Designing an antibody against a DUF1508 domain-containing protein

Our target is a DUF1508 domain-containing protein from an Actinomycetes bacterium, possibly just one domain of it. The site spans helices, strands and loops, mixing hydrophobic patches with charged side chains. The binder is an antibody Fv, made of VH and VL. Every structure and binding effect we discuss is predicted by computation, not measured.

Target sequence: MRILIDRDSNGHYRWRLVRRTPHGADVLARGVRGYPDERSCQDAAGLVGRASGEAMLIVQRSDGHWQWAISGPDGERLAESPAIFTDAAACGRALEDLRRASNGARTG

Starting design: VH: QVQLQQSGAELVKPGASVKLSCKASGYTSNGPFMYWVKQRPGQGLEWIGEILPVIDVTNFNEKFKSKATLTVDKSSSTAYMQLSSLTSEDSAVYYCTRWGRQRYWGQGTLVTVSA VL: DIQMTQSPASLSVSVGETVTITCRASENIYGWLAWYQQKQGKSPQLLVYAASKLADGVPSRFSGSGSGTQYSLKINSLQSEDFGSYYCQHSLGSPSTFGGGTKLEIK

The two are predicted to dock like this:
């Protein structure tokens, strides 16, 4: 599990959470905010992998597709799924895959 | 308004199992986890475990992994907790709740384990 | 697992006093903290979420504060209806453990 940090066109830092595979890297999550410095961006990315049930949302979009999101404690959106899903169960499995990958849930 | 309605009190013998229910009325929840809490008489709150209603994915406090089984019936918006191999230590009120800013708790279900 | 240490375990206080209850987390919980009030024989009721945000309908005499590992609930001008038990809970991850509780008794 790795955090990749890039600068956007406004000079802000954005993050992606990736998992190494034999064929490259799967993007598991991405931040929806820009951060003013690299440290705050990295801190935010580190919290997403630890998200609890309070932070996790499964949202139906206006086009009828599904997307998961992760909120901060005050309701601010921190992350979203890199893909959209045709049904809520597929979306929920993708979110749980993120939890397992982030927490090393080898025992659970 | 919108409530978590829990099943009624249970009086059971040691060694038995019991299945408690928690029905969410008034909405289809595809949101956050639902979780269960134990409270023995005069004691504090213990987090048992949680279930994601969209799929039957569960996480448990290690203390309760062999005691509790969590399931959900999505069509009825009802979560269930089965407690197995009951002892007097399992006599408690059990609450269901869900995450959220309008964080509602069920009314609790009293389980009494008595010979 | 994140451990929550809540203090004091009990208080005996008079109406009109100001009370502070504290929770210490074993690691940084980044404001993922809630406070509950539980009256005898009732379900817990949410008072504070996100460390400092009051839940709907909660009187302004309640306030939450803190960050990192140290969090507090303050009750200004205690009223007779405020007696009961108080709990903190973190929600950073699973298990989302509770503090041990504080029993608030009116003198």
């Amino acid at each position: 599990m790795r955090i990749l940090i890039d600068r956007d066109s406004n000079g802000h830092y954005r993050w992606r959470l990736v998992r190494r595979t034999p064929h490259g890297a799967d993007v598991l999550a991405r931040g929806v905010r820009g951060y003013p410095d690299e440290r705050s961006c990295q801190d935010a990315a580190g919290l997403v992998g630890r998200a609890s049930g309070e932070a996790m949302l499964i949202v139906q979009r206006s086009d009828g597709h599904w997307q998961w999101a992760i909120s901060g404690p005050d309701g601010e959106r921190l992350a979203e799924s890199p893909a959209i899903f045709t049904d809520a169960a597929a979306c929920g499995r993708a979110l749980e895959d993120l939890r397992r990958a982030s927490n090393g849930a080898r025992t659970g | 308004q919108v409530q978590l309605q829990q099943s009624g009190a249970e009086l059971v013998k040691p060694g038995a199992s019991v299945k408690l229910s928690c029905k969410a009325s008034g909405y289809t929840s595809n949101g956050p986890f639902m979780y269960w809490v134990k409270q023995r008489p005069g004691q504090g709150l213990e987090w048992i475990g949680e279930i994601l209603p969209v799929i039957d994915v569960t996480n448990f406090n290690e203390k309760f992994k062999s005691k509790a089984t969590l399931t959900v019936d999505k069509s009825s918006s009802t979560a269930y907790m089965q407690l197995s191999s009951l002892t007097s230590e399992d006599s408690a009120v059990y609450y269901c709740t869900r995450w959220g800013r309008q964080r509602y708790w069920g009314q609790g279900t009293l389980v009494t384990v008595s010979a | 697992d994140i451990q929550m240490t809540q203090s004091p375990a009990s208080l005996s206080v008079s109406v009109g006093e100001t009370v502070t209850i504290t929770c210490r987390a074993s690691e940084n919980i980044y404001g993922w903290l809630a406070w509950y009030q539980q009256k005898q024989g009732k379900s817990p009721q949410l008072l504070v979420y996100a460390a400092s945000k009051l839940a709907d309908g909660v009187p302004s005499r309640f306030s939450g504060s803190g960050s990192g590992t140290q969090y507090s609930l303050k009750i200004n001008s205690l009223q007779s209806e405020d007696f009961g038990s108080y709990y903190c809970q973190h929600s950073l991850g699973s298990p989302s453990t509770f503090g041990g509780g504080t029993k608030l008794e009116i003198k």

Numbering is sequential along each chain, rather than by an antibody scheme. At the start, VH F33, V54 and I55 supply hydrophobic contacts, while VH E50, VH R103 and VL E27 form salt bridges with target R99, E54 and R50, respectively. Each design is made from, and compared with, the best so far, which we call the reference.

Design 1. We begin with VH V57→S, and computed binding goes up. In CDR-H2, valine rests against target E96; serine keeps that contact and adds a hydrogen bond. Elsewhere, VH Y35 gains hydrogen bonds to the backbone of target G53 and E54, while VH W99, VL W32 and VL S91 lose contacts there. A hydroxyl suits an acidic neighbour, but the benefit could also lie in this wider rearrangement. This becomes the reference.

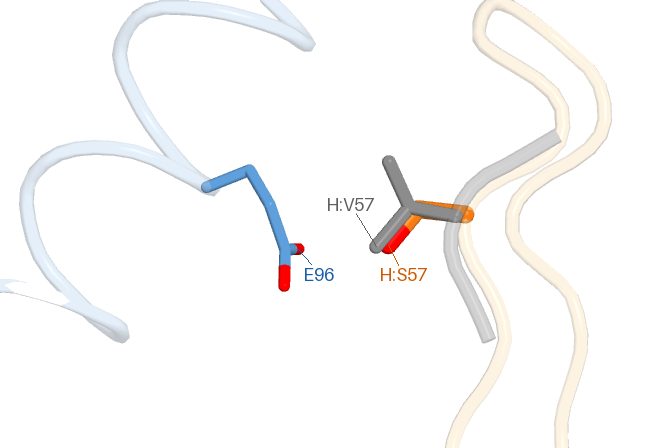
VH V57→S beside target E96, with the old side chain in gray, the new one in orange and the target in blue. Here and below, any dashes link polar atoms that lie close in one sampled model; only those that persist from model to model count as bonds in the text.

Design 2. With VH P32→G + VH I55→W + VL L92→Y, the modelled interaction gets much weaker. Glycine gives up most of proline's contact with target I58, and tryptophan loses isoleucine's contact with target A89. The tyrosine hydrogen-bonds to target R50, but that arginine loses its salt bridge to VL E27. New hydrogen bonds to the target backbone evidently do not compensate, and we cannot assign the damage to any one substitution.

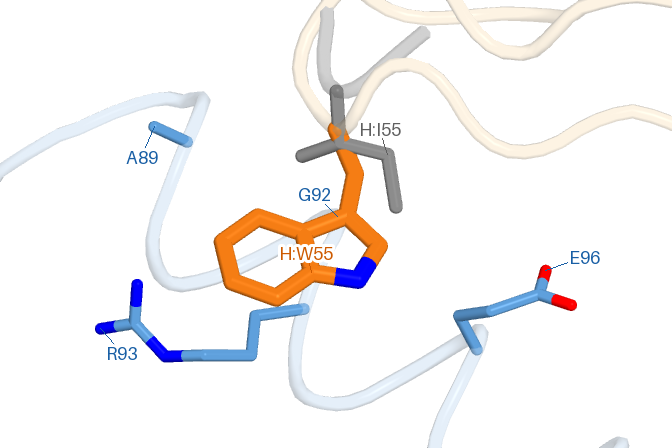
VH I55→W with target A89, G92, R93 and E96.

Design 3. VL S94→L leaves computed binding about where it was. This CDR-L3 residue only grazes target R99, whether serine or leucine, so the larger hydrophobic side chain seems to find nothing more to cover. Serine stays.

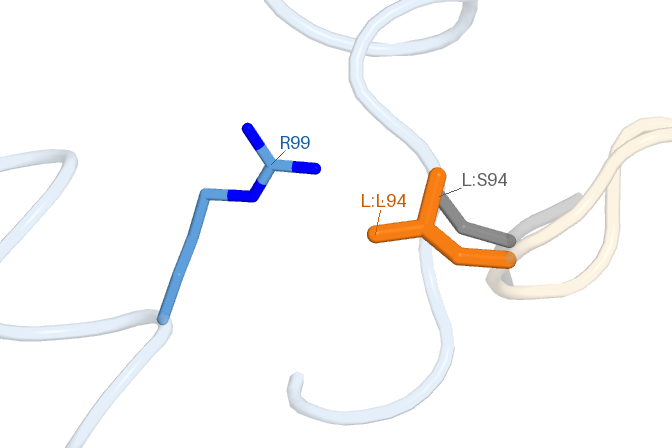
VL S94→L near target R99.

Design 4. VH N30→D comes out roughly level in the prediction. Asparagine in CDR-H1 just brushes target L57, and the similarly shaped aspartate does the same. The added charge is probably too peripheral to matter, and the reference stands.

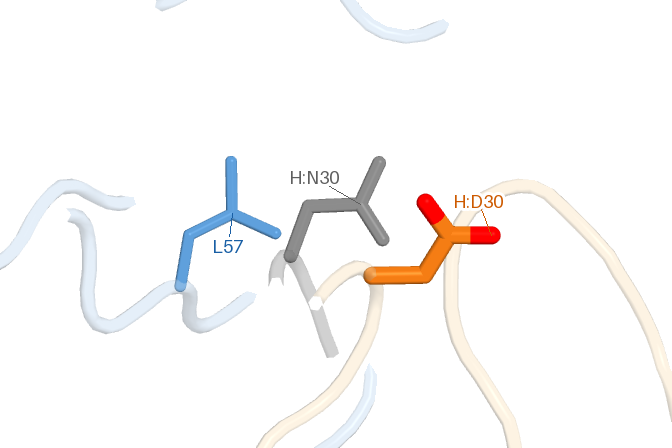
VH N30→D near target L57.

Design 5. Next is VH Y35→A, and the modelled interaction hardly changes. This CDR-H1 tyrosine lies against target E54 and hydrogen-bonds to the backbone of target G53 and E54; alanine retains only a faint contact with E54. The contacts do not explain why so much can be removed at so little cost. We keep tyrosine.

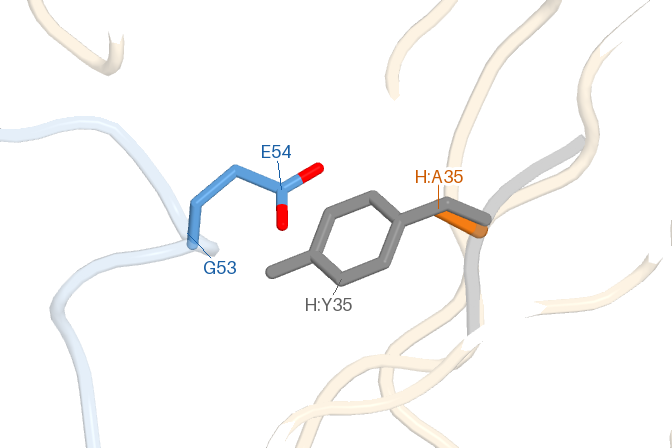
VH Y35→A with target G53 and E54.

Design 6. VH I55→Y is predicted to weaken binding sharply. Isoleucine in CDR-H2 fits along a target helix, against A89, G92, R93 and E96. Tyrosine loses A89, as tryptophan did, and VH S57 loses its hydrogen bond to target E96, although VL S94 gains one to target R99. Alanine and glycine let a partner approach a helix closely, so we can infer that a compact aliphatic side chain fits here better than a large ring.

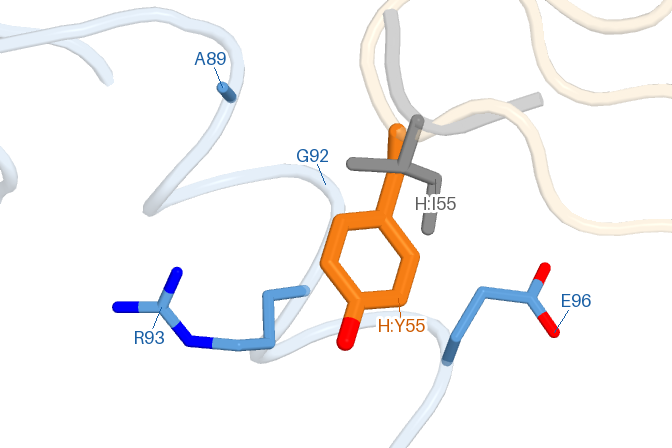
VH I55→Y with target A89, G92, R93 and E96.

Design 7. The combination VH N30→D + VL G31→N + VL L92→F comes out ahead in the prediction. In CDR-L3, phenylalanine keeps leucine's contact with target R50 and also reaches target L47. The asparagine, like glycine, only skims target P73, and the aspartate has no lasting contact. Hydrogen bonds from VH Y35 to target G53 and from VL G93 to target R50 disappear. The ring's broader hydrophobic contact is a plausible cause of the gain, though it is never tested alone. All three substitutions enter the reference.

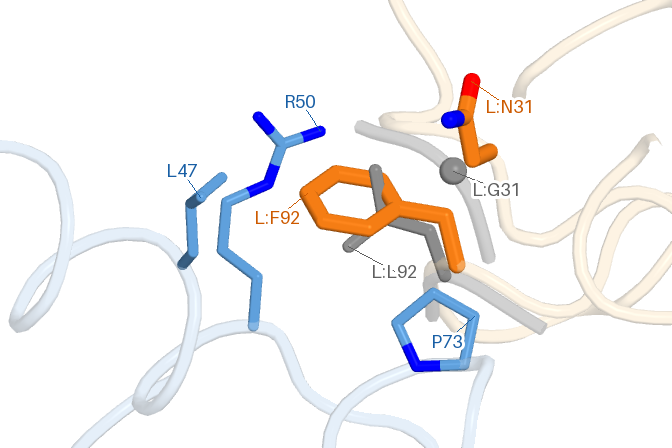
VL L92→F + VL G31→N with target L47, R50 and P73.

Design 8. VH S57→V restores the original residue, and computed binding holds about steady. Valine still touches target E96 but cannot hydrogen-bond through its side chain; VH Y35 and L52 also lose packing against target E54 and E96, respectively. Serine's earlier advantage therefore seems to depend on its surroundings. The reference retains serine.

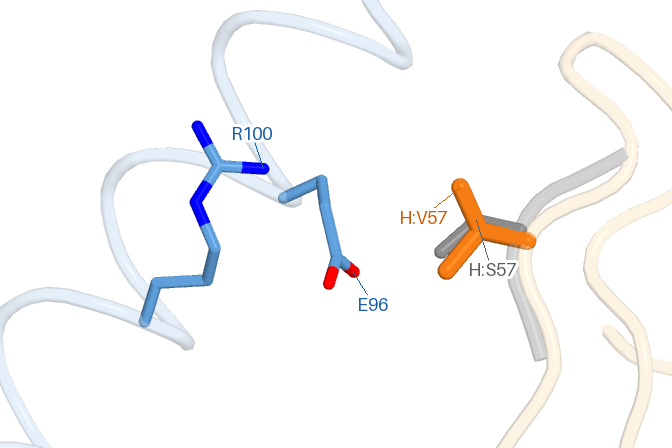
VH S57→V with target E96 and R100.

Design 9. VH F33→N + VH L52→F + VH R103→M falls far behind in the prediction. In CDR-H1, asparagine keeps target G53 but loses the ring's contacts with M56 and R99. In CDR-H3, methionine removes the salt bridge to target E54, which also loses its contacts with VH Y35. The new phenylalanine in CDR-H2 does reach further, adding target M56 and G92. Lost packing, lost charge pairing or crowding could each contribute.

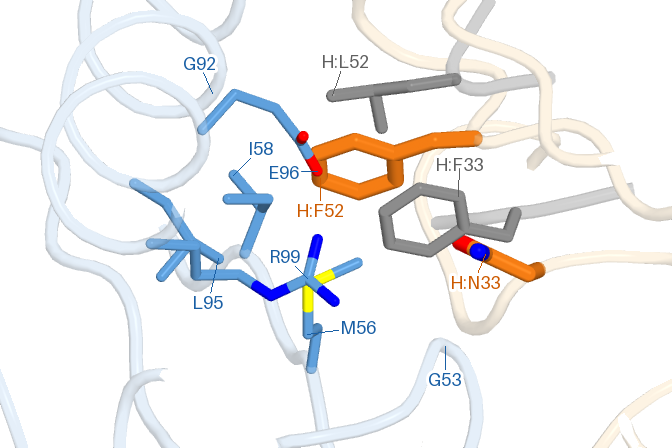
VH L52→F + VH F33→N with target G53, M56, I58, G92, L95, E96 and R99.

Design 10. VH G31→R is predicted to strengthen binding. Glycine has no stable contact, whereas arginine lies against L57 on a target strand. Its neighbour, VH D30, now also meets L57 and forms a backbone-to-backbone hydrogen bond with target I58, while VH P32 loses target M56. No salt bridge appears, so the likely benefit comes from arginine's hydrocarbon stem and from CDR-H1 settling against the strand once a flexible glycine is gone. We carry this forward as the reference.

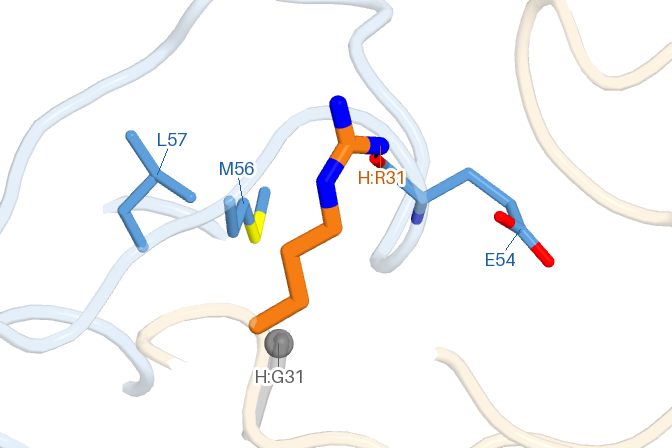
VH G31→R with target E54, M56 and L57.

Design 11. With VH D30→V, the modelled interaction is essentially unchanged. Valine, like aspartate, contacts target L57 and V59 and keeps the backbone hydrogen bond to I58. Despite those hydrophobic neighbours, a hydrophobic side chain offers no evident advantage, and aspartate stays.

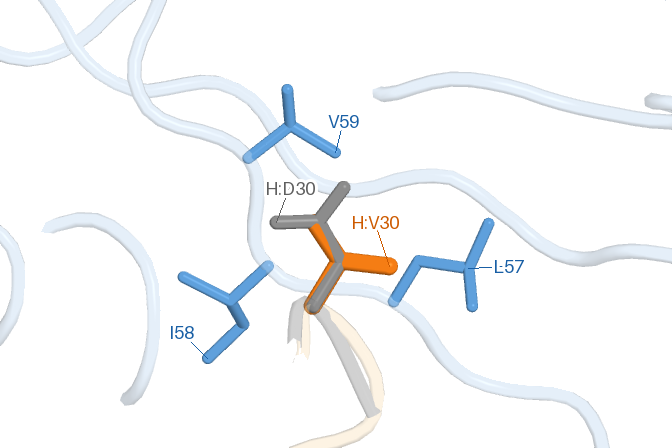
VH D30→V with target L57, I58 and V59.

Design 12. VH D30→S also makes little difference to computed binding. Serine gives up the packing against target L57 and V59, yet the backbone hydrogen bond to I58 survives. That suggests main-chain placement matters more here than side-chain identity. The reference is unchanged.

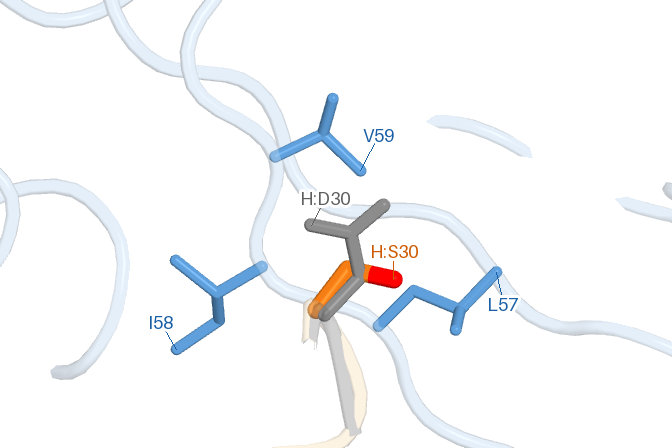
VH D30→S with target L57, I58 and V59.

Design 13. VH Y35→F finishes about even in the prediction. Removing the hydroxyl removes the hydrogen bonds to the backbone of target G53 and E54, but the ring rests against both. VH E50 picks up a hydrogen bond to target G53, and VL K53 meets target D74. Together with the alanine result, this suggests that tyrosine's hydrogen bonds are dispensable, though it remains in the reference.

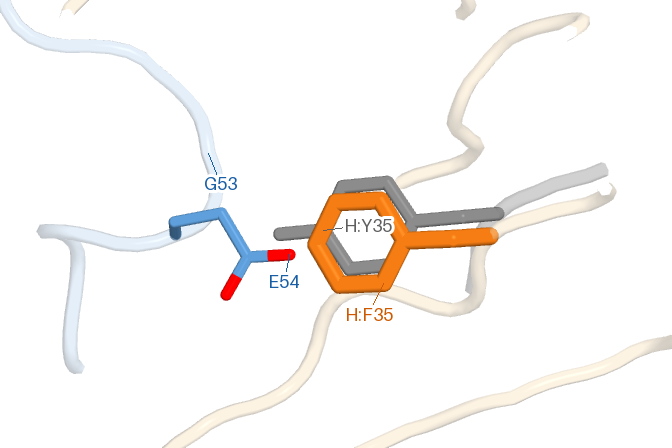
VH Y35→F with target G53 and E54.

Design 14. For VH F33→W, computed binding goes down. Tryptophan preserves phenylalanine's contacts with target G53, M56 and R99 and even adds E96, so the contacts alone do not explain the decline. Perhaps the larger ring strains a space that phenylalanine already fills. We keep phenylalanine.

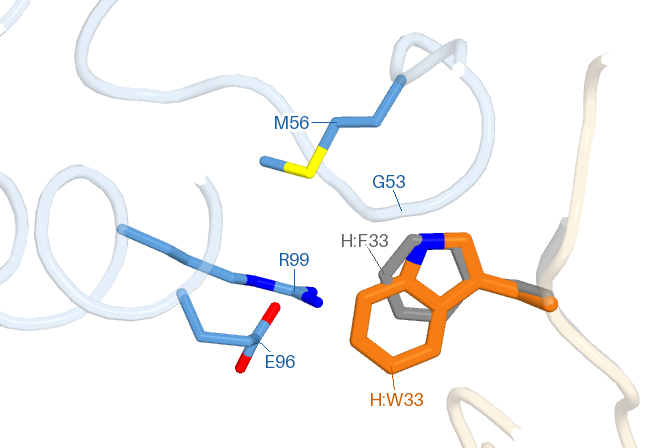
VH F33→W with target G53, M56, E96 and R99.

Design 15. VH L52→I makes the modelled interaction much weaker. Leucine spans target I58 on the strand and G92 on the helix; isoleucine loses both and touches E96 instead. Across the interface, VL F92 also loses target L47. These side chains are isomers, so shape is the likely issue: branching nearer the backbone may spoil the fit between strand and helix. Leucine stays.

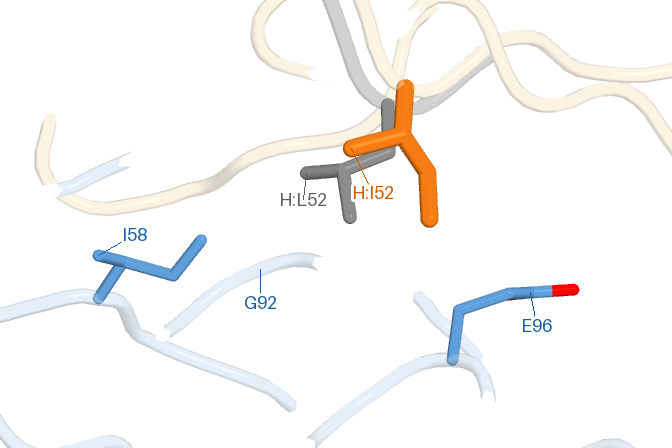
VH L52→I with target I58, G92 and E96.

Design 16. VH S57→K has no clear effect on computed binding. Lysine remains against target E96 but loses serine's hydrogen bond, and no salt bridge forms despite the opposite charges. The position appears tolerant in this setting, and we retain serine.

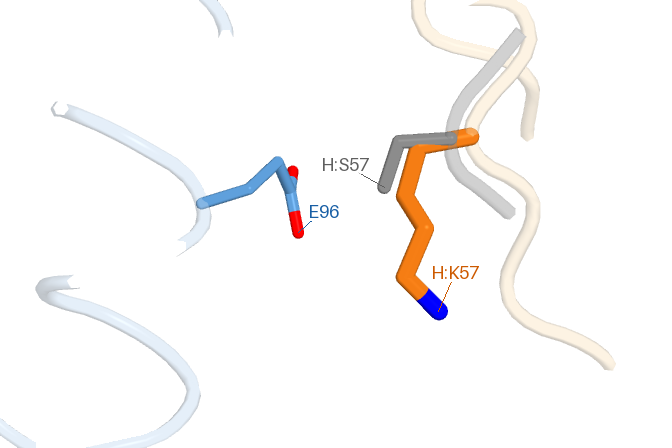
VH S57→K beside target E96.

The best overall is design 10, carrying VH N30→D + VH G31→R + VH V57→S + VL G31→N + VL L92→F. It comes out far ahead of the start in the prediction, and its interface is modelled with confidence.

Final design: VH: QVQLQQSGAELVKPGASVKLSCKASGYTSDRPFMYWVKQRPGQGLEWIGEILPVIDSTNFNEKFKSKATLTVDKSSSTAYMQLSSLTSEDSAVYYCTRWGRQRYWGQGTLVTVSA VL: DIQMTQSPASLSVSVGETVTITCRASENIYNWLAWYQQKQGKSPQLLVYAASKLADGVPSRFSGSGSGTQYSLKINSLQSEDFGSYYCQHSFGSPSTFGGGTKLEIK

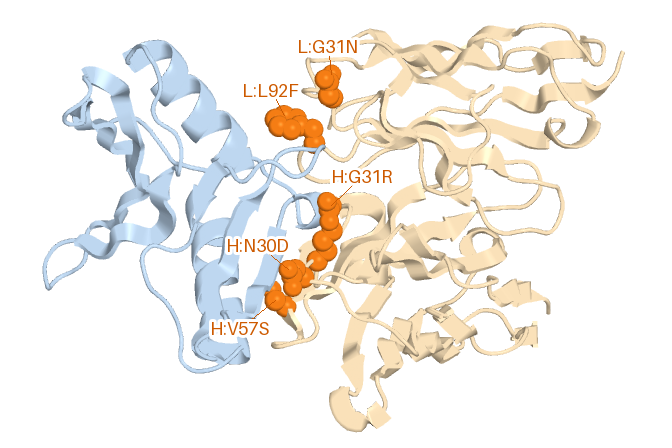
The whole final complex, with the target in pale blue, the binder in pale orange and side chains that differ from the start as orange spheres.

So what does this target want from a binder? The predictions favor a closely fitted hydrophobic centre: leucine at VH 52 between target I58 and G92, isoleucine at VH 55 along the helix, and phenylalanine at VH 33 against target G53, M56 and R99. They favor arginine over glycine at VH 31, beside target L57. Phenylalanine at VL 92, covering target L47 and R50, is supported only as part of a combination. Salt bridges from VH E50, VH R103 and VL E27 to target R99, E54 and R50 persist in the best model, although none is tested alone.

There is more freedom at VH 30, VH 35 and VL 94, and at VH 57, where serine helps initially but valine and lysine later do about as well. What the predictions disfavor is reshaping the centre: a large aromatic at VH 55, a bigger ring at VH 33, or even leucine's isomer at VH 52.